A binder to this site on the ARF GAP of Giardia intestinalis has a mixed surface to satisfy. A helix offers greasy patches among positively charged arginines, while the neighboring loops present polar side chains and backbone. Covering the first kind of surface must not leave the second short of hydrogen-bond partners.

The target sequence is: MESDPLRNRLLAAQKATGTTCFDCGAKNPTWASIKLGIFLCMSCAGRHRSYGTHISFVRSLTLDKWTEDQVQLVEVGGNDSLLQYLQQEGISRPLQYQQTDLSSYRELLQERAAASYRNADPQKQSSSASSGSKAQPQAVVNTMVEDSPYRRTLGKIVRLE

The starting binder, a nanobody, is: EVQLVESGGGLVQAGDSLRLSCTASGRIPSDSLLAWFRQAPGKEREFVSVIDPKYDMTDYADSVRGRFSISADSAKNTVYLQMNSLKPEDTAVYYCAVARPGNVDLADLDILVDHWGQGTQVTVSS

Structure prediction before any mutation:
Amino acid sequence: MESDPLRNRLLAAQKATGTTCFDCGAKNPTWASIKLGIFLCMSCAGRHRSYGTHISFVRSLTLDKWTEDQVQLVEVGGNDSLLQYLQQEGISRPLQYQQTDLSSYRELLQERAAASYRNADPQKQSSSASSGSKAQPQAVVNTMVEDSPYRRTLGKIVRLE
Amino acid sequence: EVQLVESGGGLVQAGDSLRLSCTASGRIPSDSLLAWFRQAPGKEREFVSVIDPKYDMTDYADSVRGRFSISADSAKNTVYLQMNSLKPEDTAVYYCAVARPGNVDLADLDILVDHWGQGTQVTVSS
Repeated sequence: MESDPLRNRLLAAQKATGTTCFDCGAKNPTWASIKLGIFLCMSCAGRHRSYGTHISFVRSLTLDKWTEDQVQLVEVGGNDSLLQYLQQEGISRPLQYQQTDLSSYRELLQERAAASYRNADPQKQSSSASSGSKAQPQAVVNTMVEDSPYRRTLGKIVRLE
Repeated sequence: EVQLVESGGGLVQAGDSLRLSCTASGRIPSDSLLAWFRQAPGKEREFVSVIDPKYDMTDYADSVRGRFSISADSAKNTVYLQMNSLKPEDTAVYYCAVARPGNVDLADLDILVDHWGQGTQVTVSS
């Protein structure tokens, strides 16, 4: 355990930027949605699996193997990063993942990870021109999902009639 | 009424394996979590492992990760705990549990438990 530097970085990122589940607030989440850079409890990660991997790709911080690229995405992301993005785009919580286009945010994290790698290795550094100019906010489609009371974050299942 | 009966405990030596079983009588809601807890002498009961069979999701306490494996057989109403590379500190009474899904820290999963088993003793000698 102590000899896995990727796992150590991953756990440090969780403690720094993912102390609670992004969706429900449960403490000490042990899962993450990699391409969204958020941390989730097991129950919320289970729901994310039903959305499909192009919407949310979840892995366990402790049970799955992670690549350098995957760890970098959660390191440059974090729960607060997505929260800030949603606020800037006027997207309300609870987030309706299947009805919200987050492709621009996923691209933003990819660009952050690429920029972080270039800054850490100056020999690979080339002009990163236009990487910021490719970002286009995609918050327009979220206008009709702000009133979703089904998304309970209290940790109980509500049976609707 | 749901009743949970654990079996498979015993006395083993360090490095040995054991497989615990827990069979439910009665119906368990399909969205239930199935879990194992343990209580060592003089200590509080602690979380060991959990499975959400609906999503095929599992999790483990740090102290057992990589050595223990949880699984479920819905046709038999049974949850299993495969315990490998046992250590003396694994000595405890092991309890099976059925829990509601919820948004709690795994260390606090006991808050969501609706049904407890009677426990089975596991003793690991050096």

Residues are numbered sequentially along each chain, not by an antibody scheme. All structures and outcomes here are computed, not measured.

At the start, the binder's CDR2 lies against the target helix, with Y55 on G46 and R47 and M57 among W31, M42, A45, G46 and R49. CDR3 reaches the target loop at C24, K27 and N28. Every mutation is in the binder, and each design is compared with the parent, the best design so far.

## Design 1: G102P

With G102P, the predicted affinity for the target falls sharply. G102, in CDR3, only grazes target S43, yet the proline variant cannot be placed reliably. Proline restricts backbone angles and lacks an amide hydrogen, so the loop may depend on glycine's freedom. G102 stays.

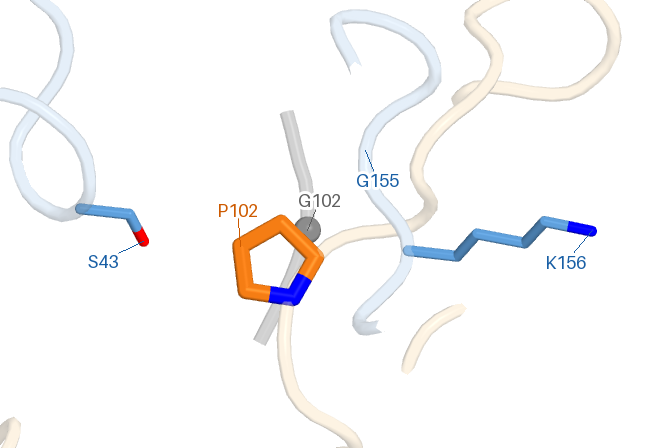
G102P laid onto the parent's pose near target S43, with the old side chain gray, the new one orange and target residues blue. Here and below, any dashes link polar atoms that lie close in one sampled model; the text goes by what most predictions agree on, which may be fewer bonds.

## Design 2: N103W and D105W

Taken together, N103W and D105W appear strongly to disfavor binding in the model. In the parent's CDR3, N103 hydrogen-bonds to the backbone of target C24, and D105 to N28. No dependable pose emerges with the tryptophans, which may be too bulky for this polar loop, though their effects cannot be separated. The parent stands.

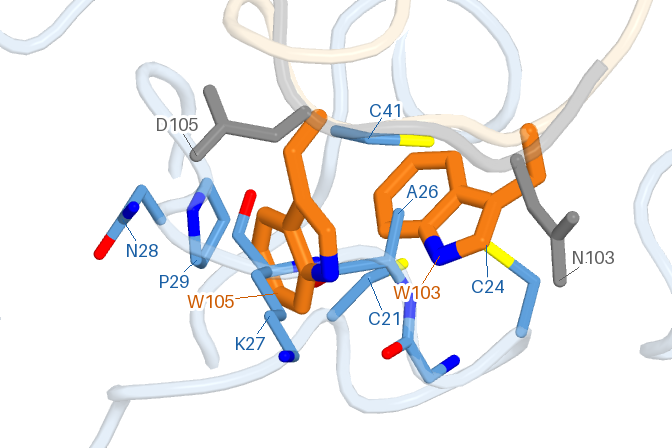
N103W and D105W laid onto the parent's pose near target C24, K27 and N28.

## Design 3: Y55N, M57Y and D105L

Predicted binding, given Y55N, M57Y and D105L, drops steeply. The design removes a ring from the target helix, puts another into the niche beside target W31, and leaves a side chain that cannot hydrogen-bond to N28. Any of these could explain why the model finds no settled complex. None is kept.

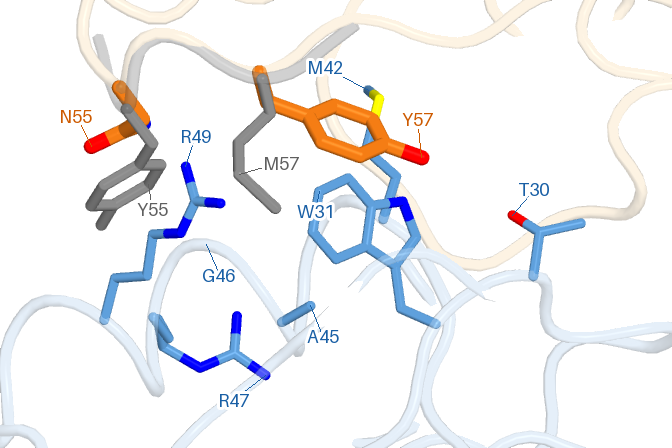
M57Y and Y55N laid onto the parent's pose near target W31, M42, G46 and R47.

## Design 4: M57L

For M57L, the computed call is better. Leucine keeps methionine's target neighbors: W31, M42, A45, G46 and R49. Nearby, binder Y55 gains contact with target S50, and binder D59 gains a hydrogen bond to W31. The shorter, branched side chain plausibly lets CDR2 seat more closely while staying hydrophobic. This design becomes the parent.

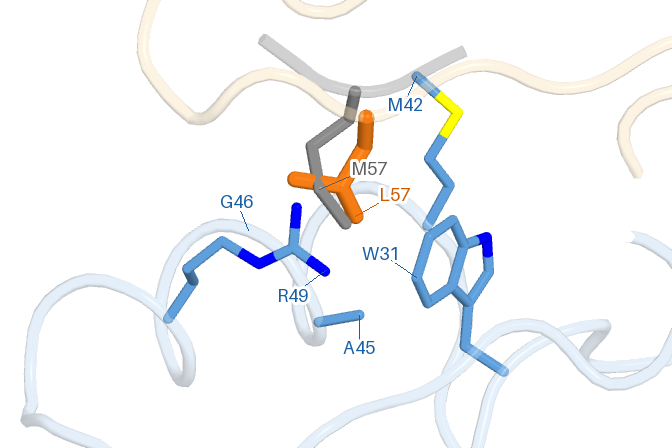
M57L among target W31, M42, A45, G46 and R49.

## Design 5: L33I, Y55K and D105P

With L33I, Y55K and D105P, predicted affinity falls a long way, and the pose becomes uncertain. L33, in CDR1, only brushes target M42 and S43, so the other mutations are likelier suspects. Lysine brings positive charge toward target R47 and R49, while proline gives up the side-chain hydrogen bond to N28. The parent is unchanged.

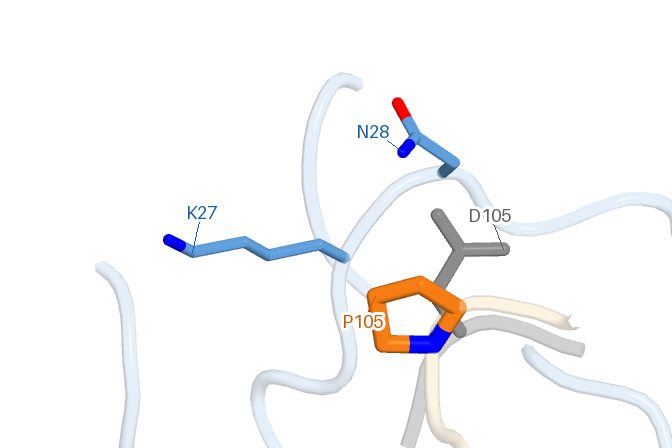
D105P laid onto the parent's pose beside target K27 and N28.

## Design 6: L33S and D56T

As a pair, L33S and D56T appear to weaken modelled binding greatly, leaving no trustworthy pose. L33 is marginal to the interface, and D56 bonds to target R49 through its backbone, which threonine shares. The contacts do not explain the loss, although altered loop shape might. Both are discarded.

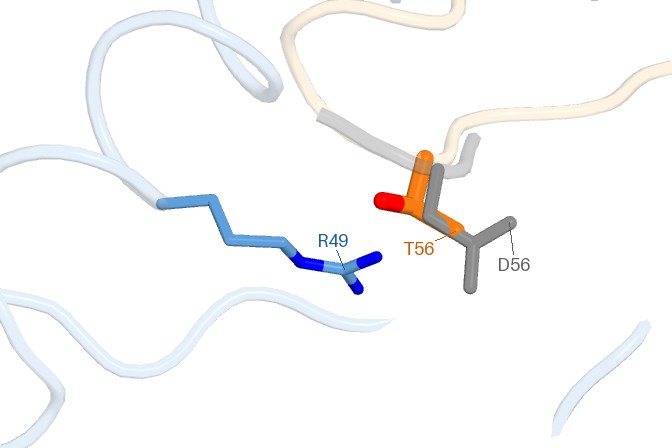
D56T laid onto the parent's pose beside target R49.

## Design 7: Y55F

Predicted binding, given Y55F, drops. Phenylalanine still rests on target G46 and S50 and keeps the backbone hydrogen bond to R49, but loses contact with R47. Only a hydroxyl has gone, suggesting that this stretch of helix prefers a ring with some polarity. Y55 stays.

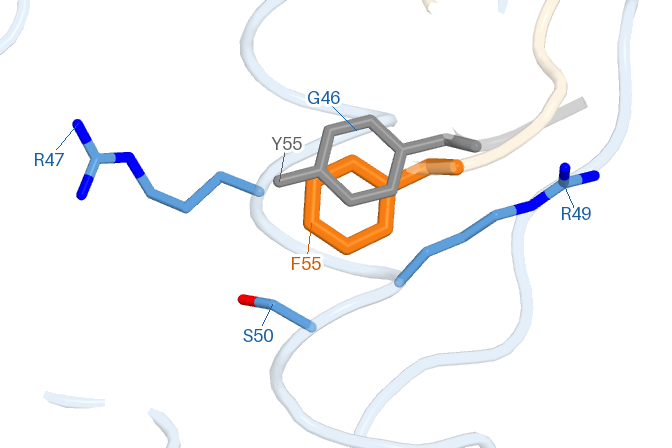
Y55F beside target G46, R47, R49 and S50.

## Design 8: Y55R

For Y55R, the computed call is much worse, with no reliable placement of the binder. A ring lying on target G46 becomes a long, positively charged chain near R47 and R49. Repulsion and lost packing are both plausible causes. The parent stands.

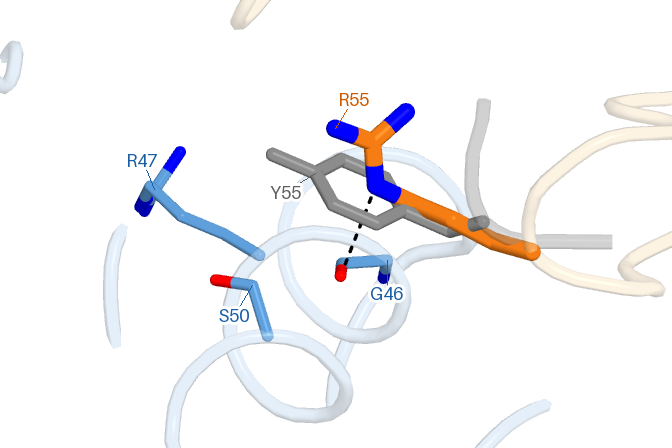
Y55R near target G46, R47 and S50.

## Design 9: D52N, N103D and V104Q

With D52N, N103D and V104Q, predicted affinity falls steeply, and no clear pose remains. D52 and V104 only skim target M42 and A26, respectively, whereas N103 rests against C24. Aspartate there cannot donate a side-chain hydrogen bond and may bury a charge, but its share of the loss is unknown. None is carried forward.

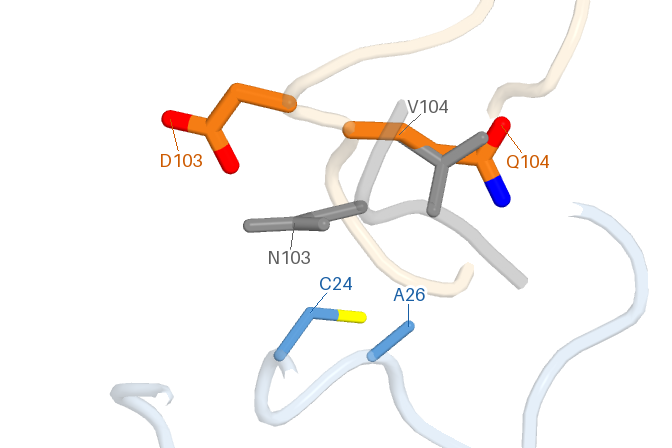
N103D and V104Q laid onto the parent's pose near target C24 and A26.

## Design 10: D105W

Taken on its own, D105W appears strongly to disfavor binding in the model, which cannot settle on a complex. Aspartate touches and hydrogen-bonds to target N28, and a large, rigid indole probably cannot do the same. This mutation could alone account for the result of design 2. D105 stays.

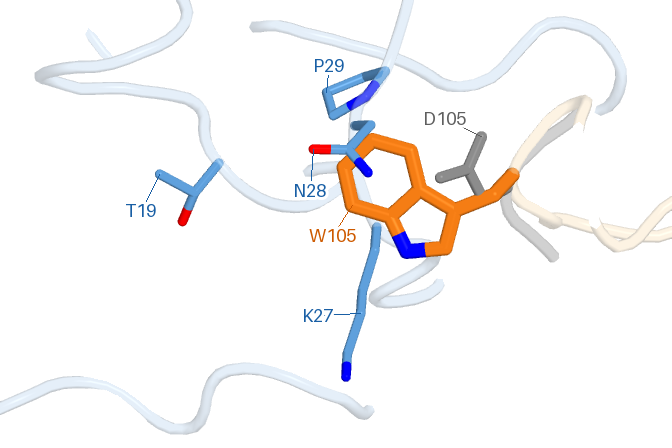
D105W laid onto the parent's pose near target K27, N28 and P29.

## Design 11: Y55W, D59Y and V104M

Predicted binding, given Y55W, D59Y and V104M, drops heavily, and the binder's position is unresolved. All three side chains grow, and the carboxylate of D59, which hydrogen-bonds to target T30 and W31, disappears. Crowding or lost polar bonds could be responsible. The parent is retained.

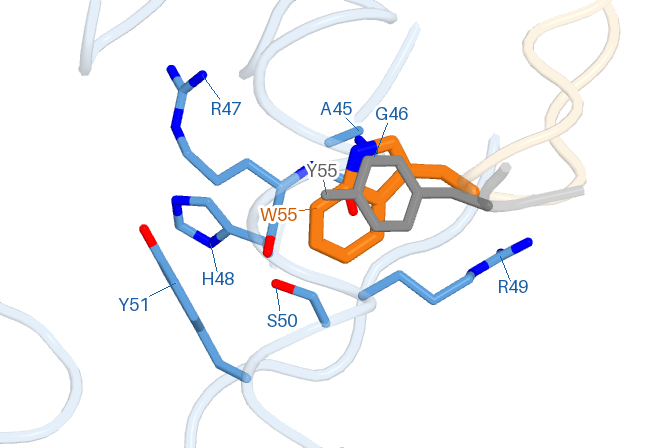
Y55W laid onto the parent's pose near target G46, R47, R49 and S50.

## Design 12: D56G

For D56G, the computed call is no real difference. Glycine preserves the backbone hydrogen bond to target R49, so the aspartate side chain seems to contribute little. With nothing gained, D56 stays.

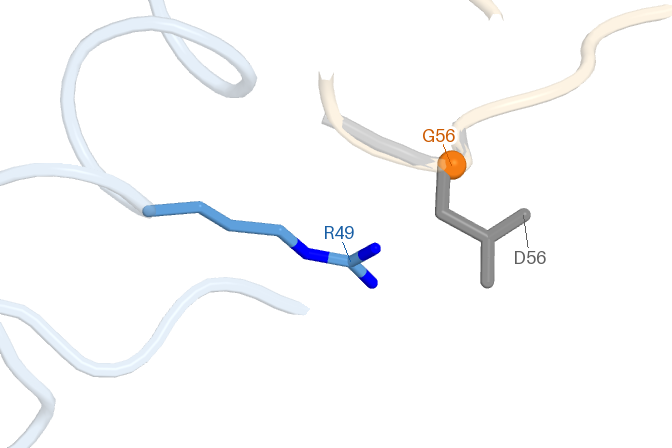
D56G beside target R49.

## Design 13: L33V, Y55R and L57M

With L33V, Y55R and L57M, predicted affinity falls sharply, and no convincing pose is found. Arginine again replaces the ring on the target helix, which was enough for a large loss in design 8, and L57M undoes the earlier gain beside target W31. Little can be learned about L33V. The parent stands.

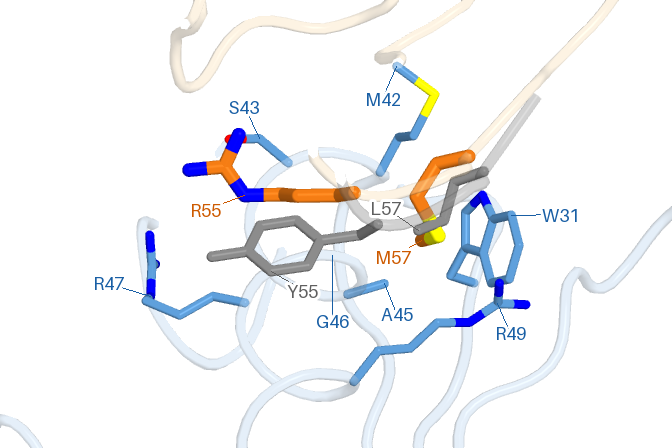
L57M and Y55R laid onto the parent's pose near target W31, M42, G46 and R47.

## Design 14: L33M and Y55H

Taken together, L33M and Y55H appear to favor binding in the model. M33 makes no lasting contact with the target. H55 keeps the packing on target G46 and the backbone hydrogen bond to R49, while letting go of R47 and S50. A compact polar ring may suit this spot, but contacts alone do not explain the gain, and neither mutation is isolated. Both enter the new parent.

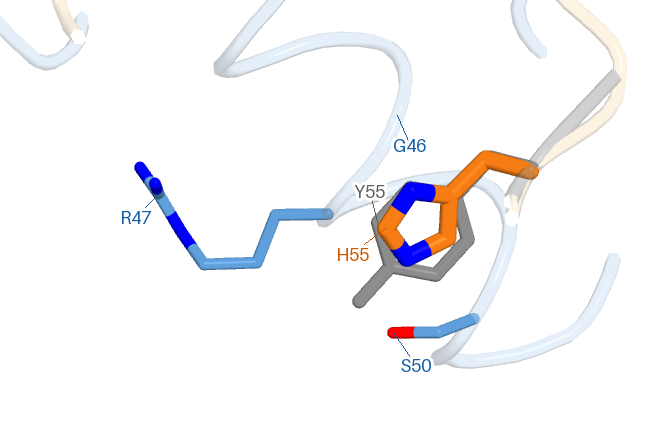
Y55H near target G46, R47 and S50.

## Design 15: N103S, V104A and D105Q

Predicted binding, given N103S, V104A and D105Q, rises. S103 stays against target C24 and restores the hydrogen bond to its backbone, which the starting design has but the parent lacks. A104, like valine, only grazes A26. Q105 keeps the contact with K27 and the hydrogen bond to N28 without needing a charge. CDR3 may fit the loop better, though the credit cannot be divided. All three are kept.

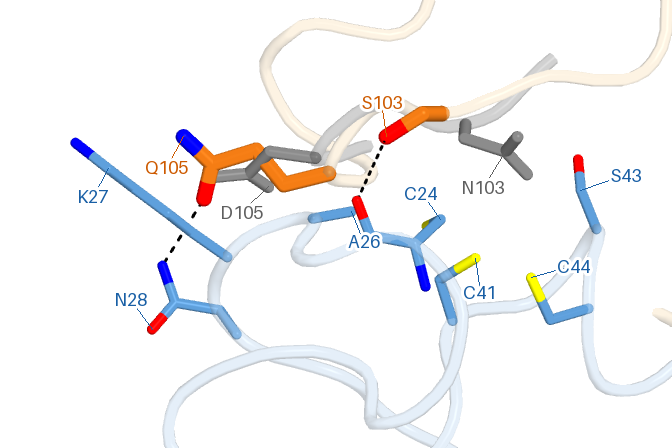
D105Q and N103S near target C24, K27 and N28.

## What the target asks of a binder

Design 15 is the best overall, with a confidently modelled interface and far better predicted binding than the start. It carries L33M, Y55H, M57L, N103S, V104A and D105Q.

Its sequence is: EVQLVESGGGLVQAGDSLRLSCTASGRIPSDSMLAWFRQAPGKEREFVSVIDPKHDLTDYADSVRGRFSISADSAKNTVYLQMNSLKPEDTAVYYCAVARPGSAQLADLDILVDHWGQGTQVTVSS

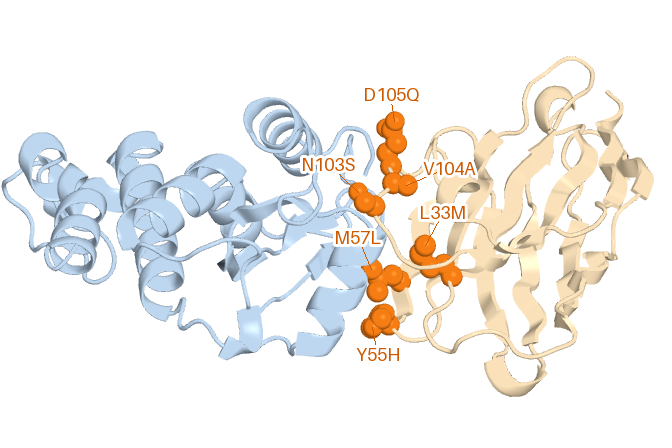
The final complex, with the target pale blue, the binder pale orange and side chains that differ from the start as orange spheres.

Along the target helix, the predictions favor a medium-sized aliphatic side chain at binder position 57, with leucine preferred to methionine, and a ring with some polarity at 55. In the final model, H55 also hydrogen-bonds to the backbone of target G46, while the binder backbone at 55 and 56 engages R49. Around this core, binder V50 covers target M42, D59 bonds to T30 and W31, and framework residues Y60 and R65 rest on L63.

In CDR3, the predictions favor glycine at 102, whose backbone now bonds to target S43, a small polar side chain at 103 for the C24 backbone, and a slender hydrogen-bonding one at 105 for N28. The clearest things to avoid, each tested alone, are proline at 102, tryptophan at 105, arginine at 55 and, less severely, phenylalanine at 55.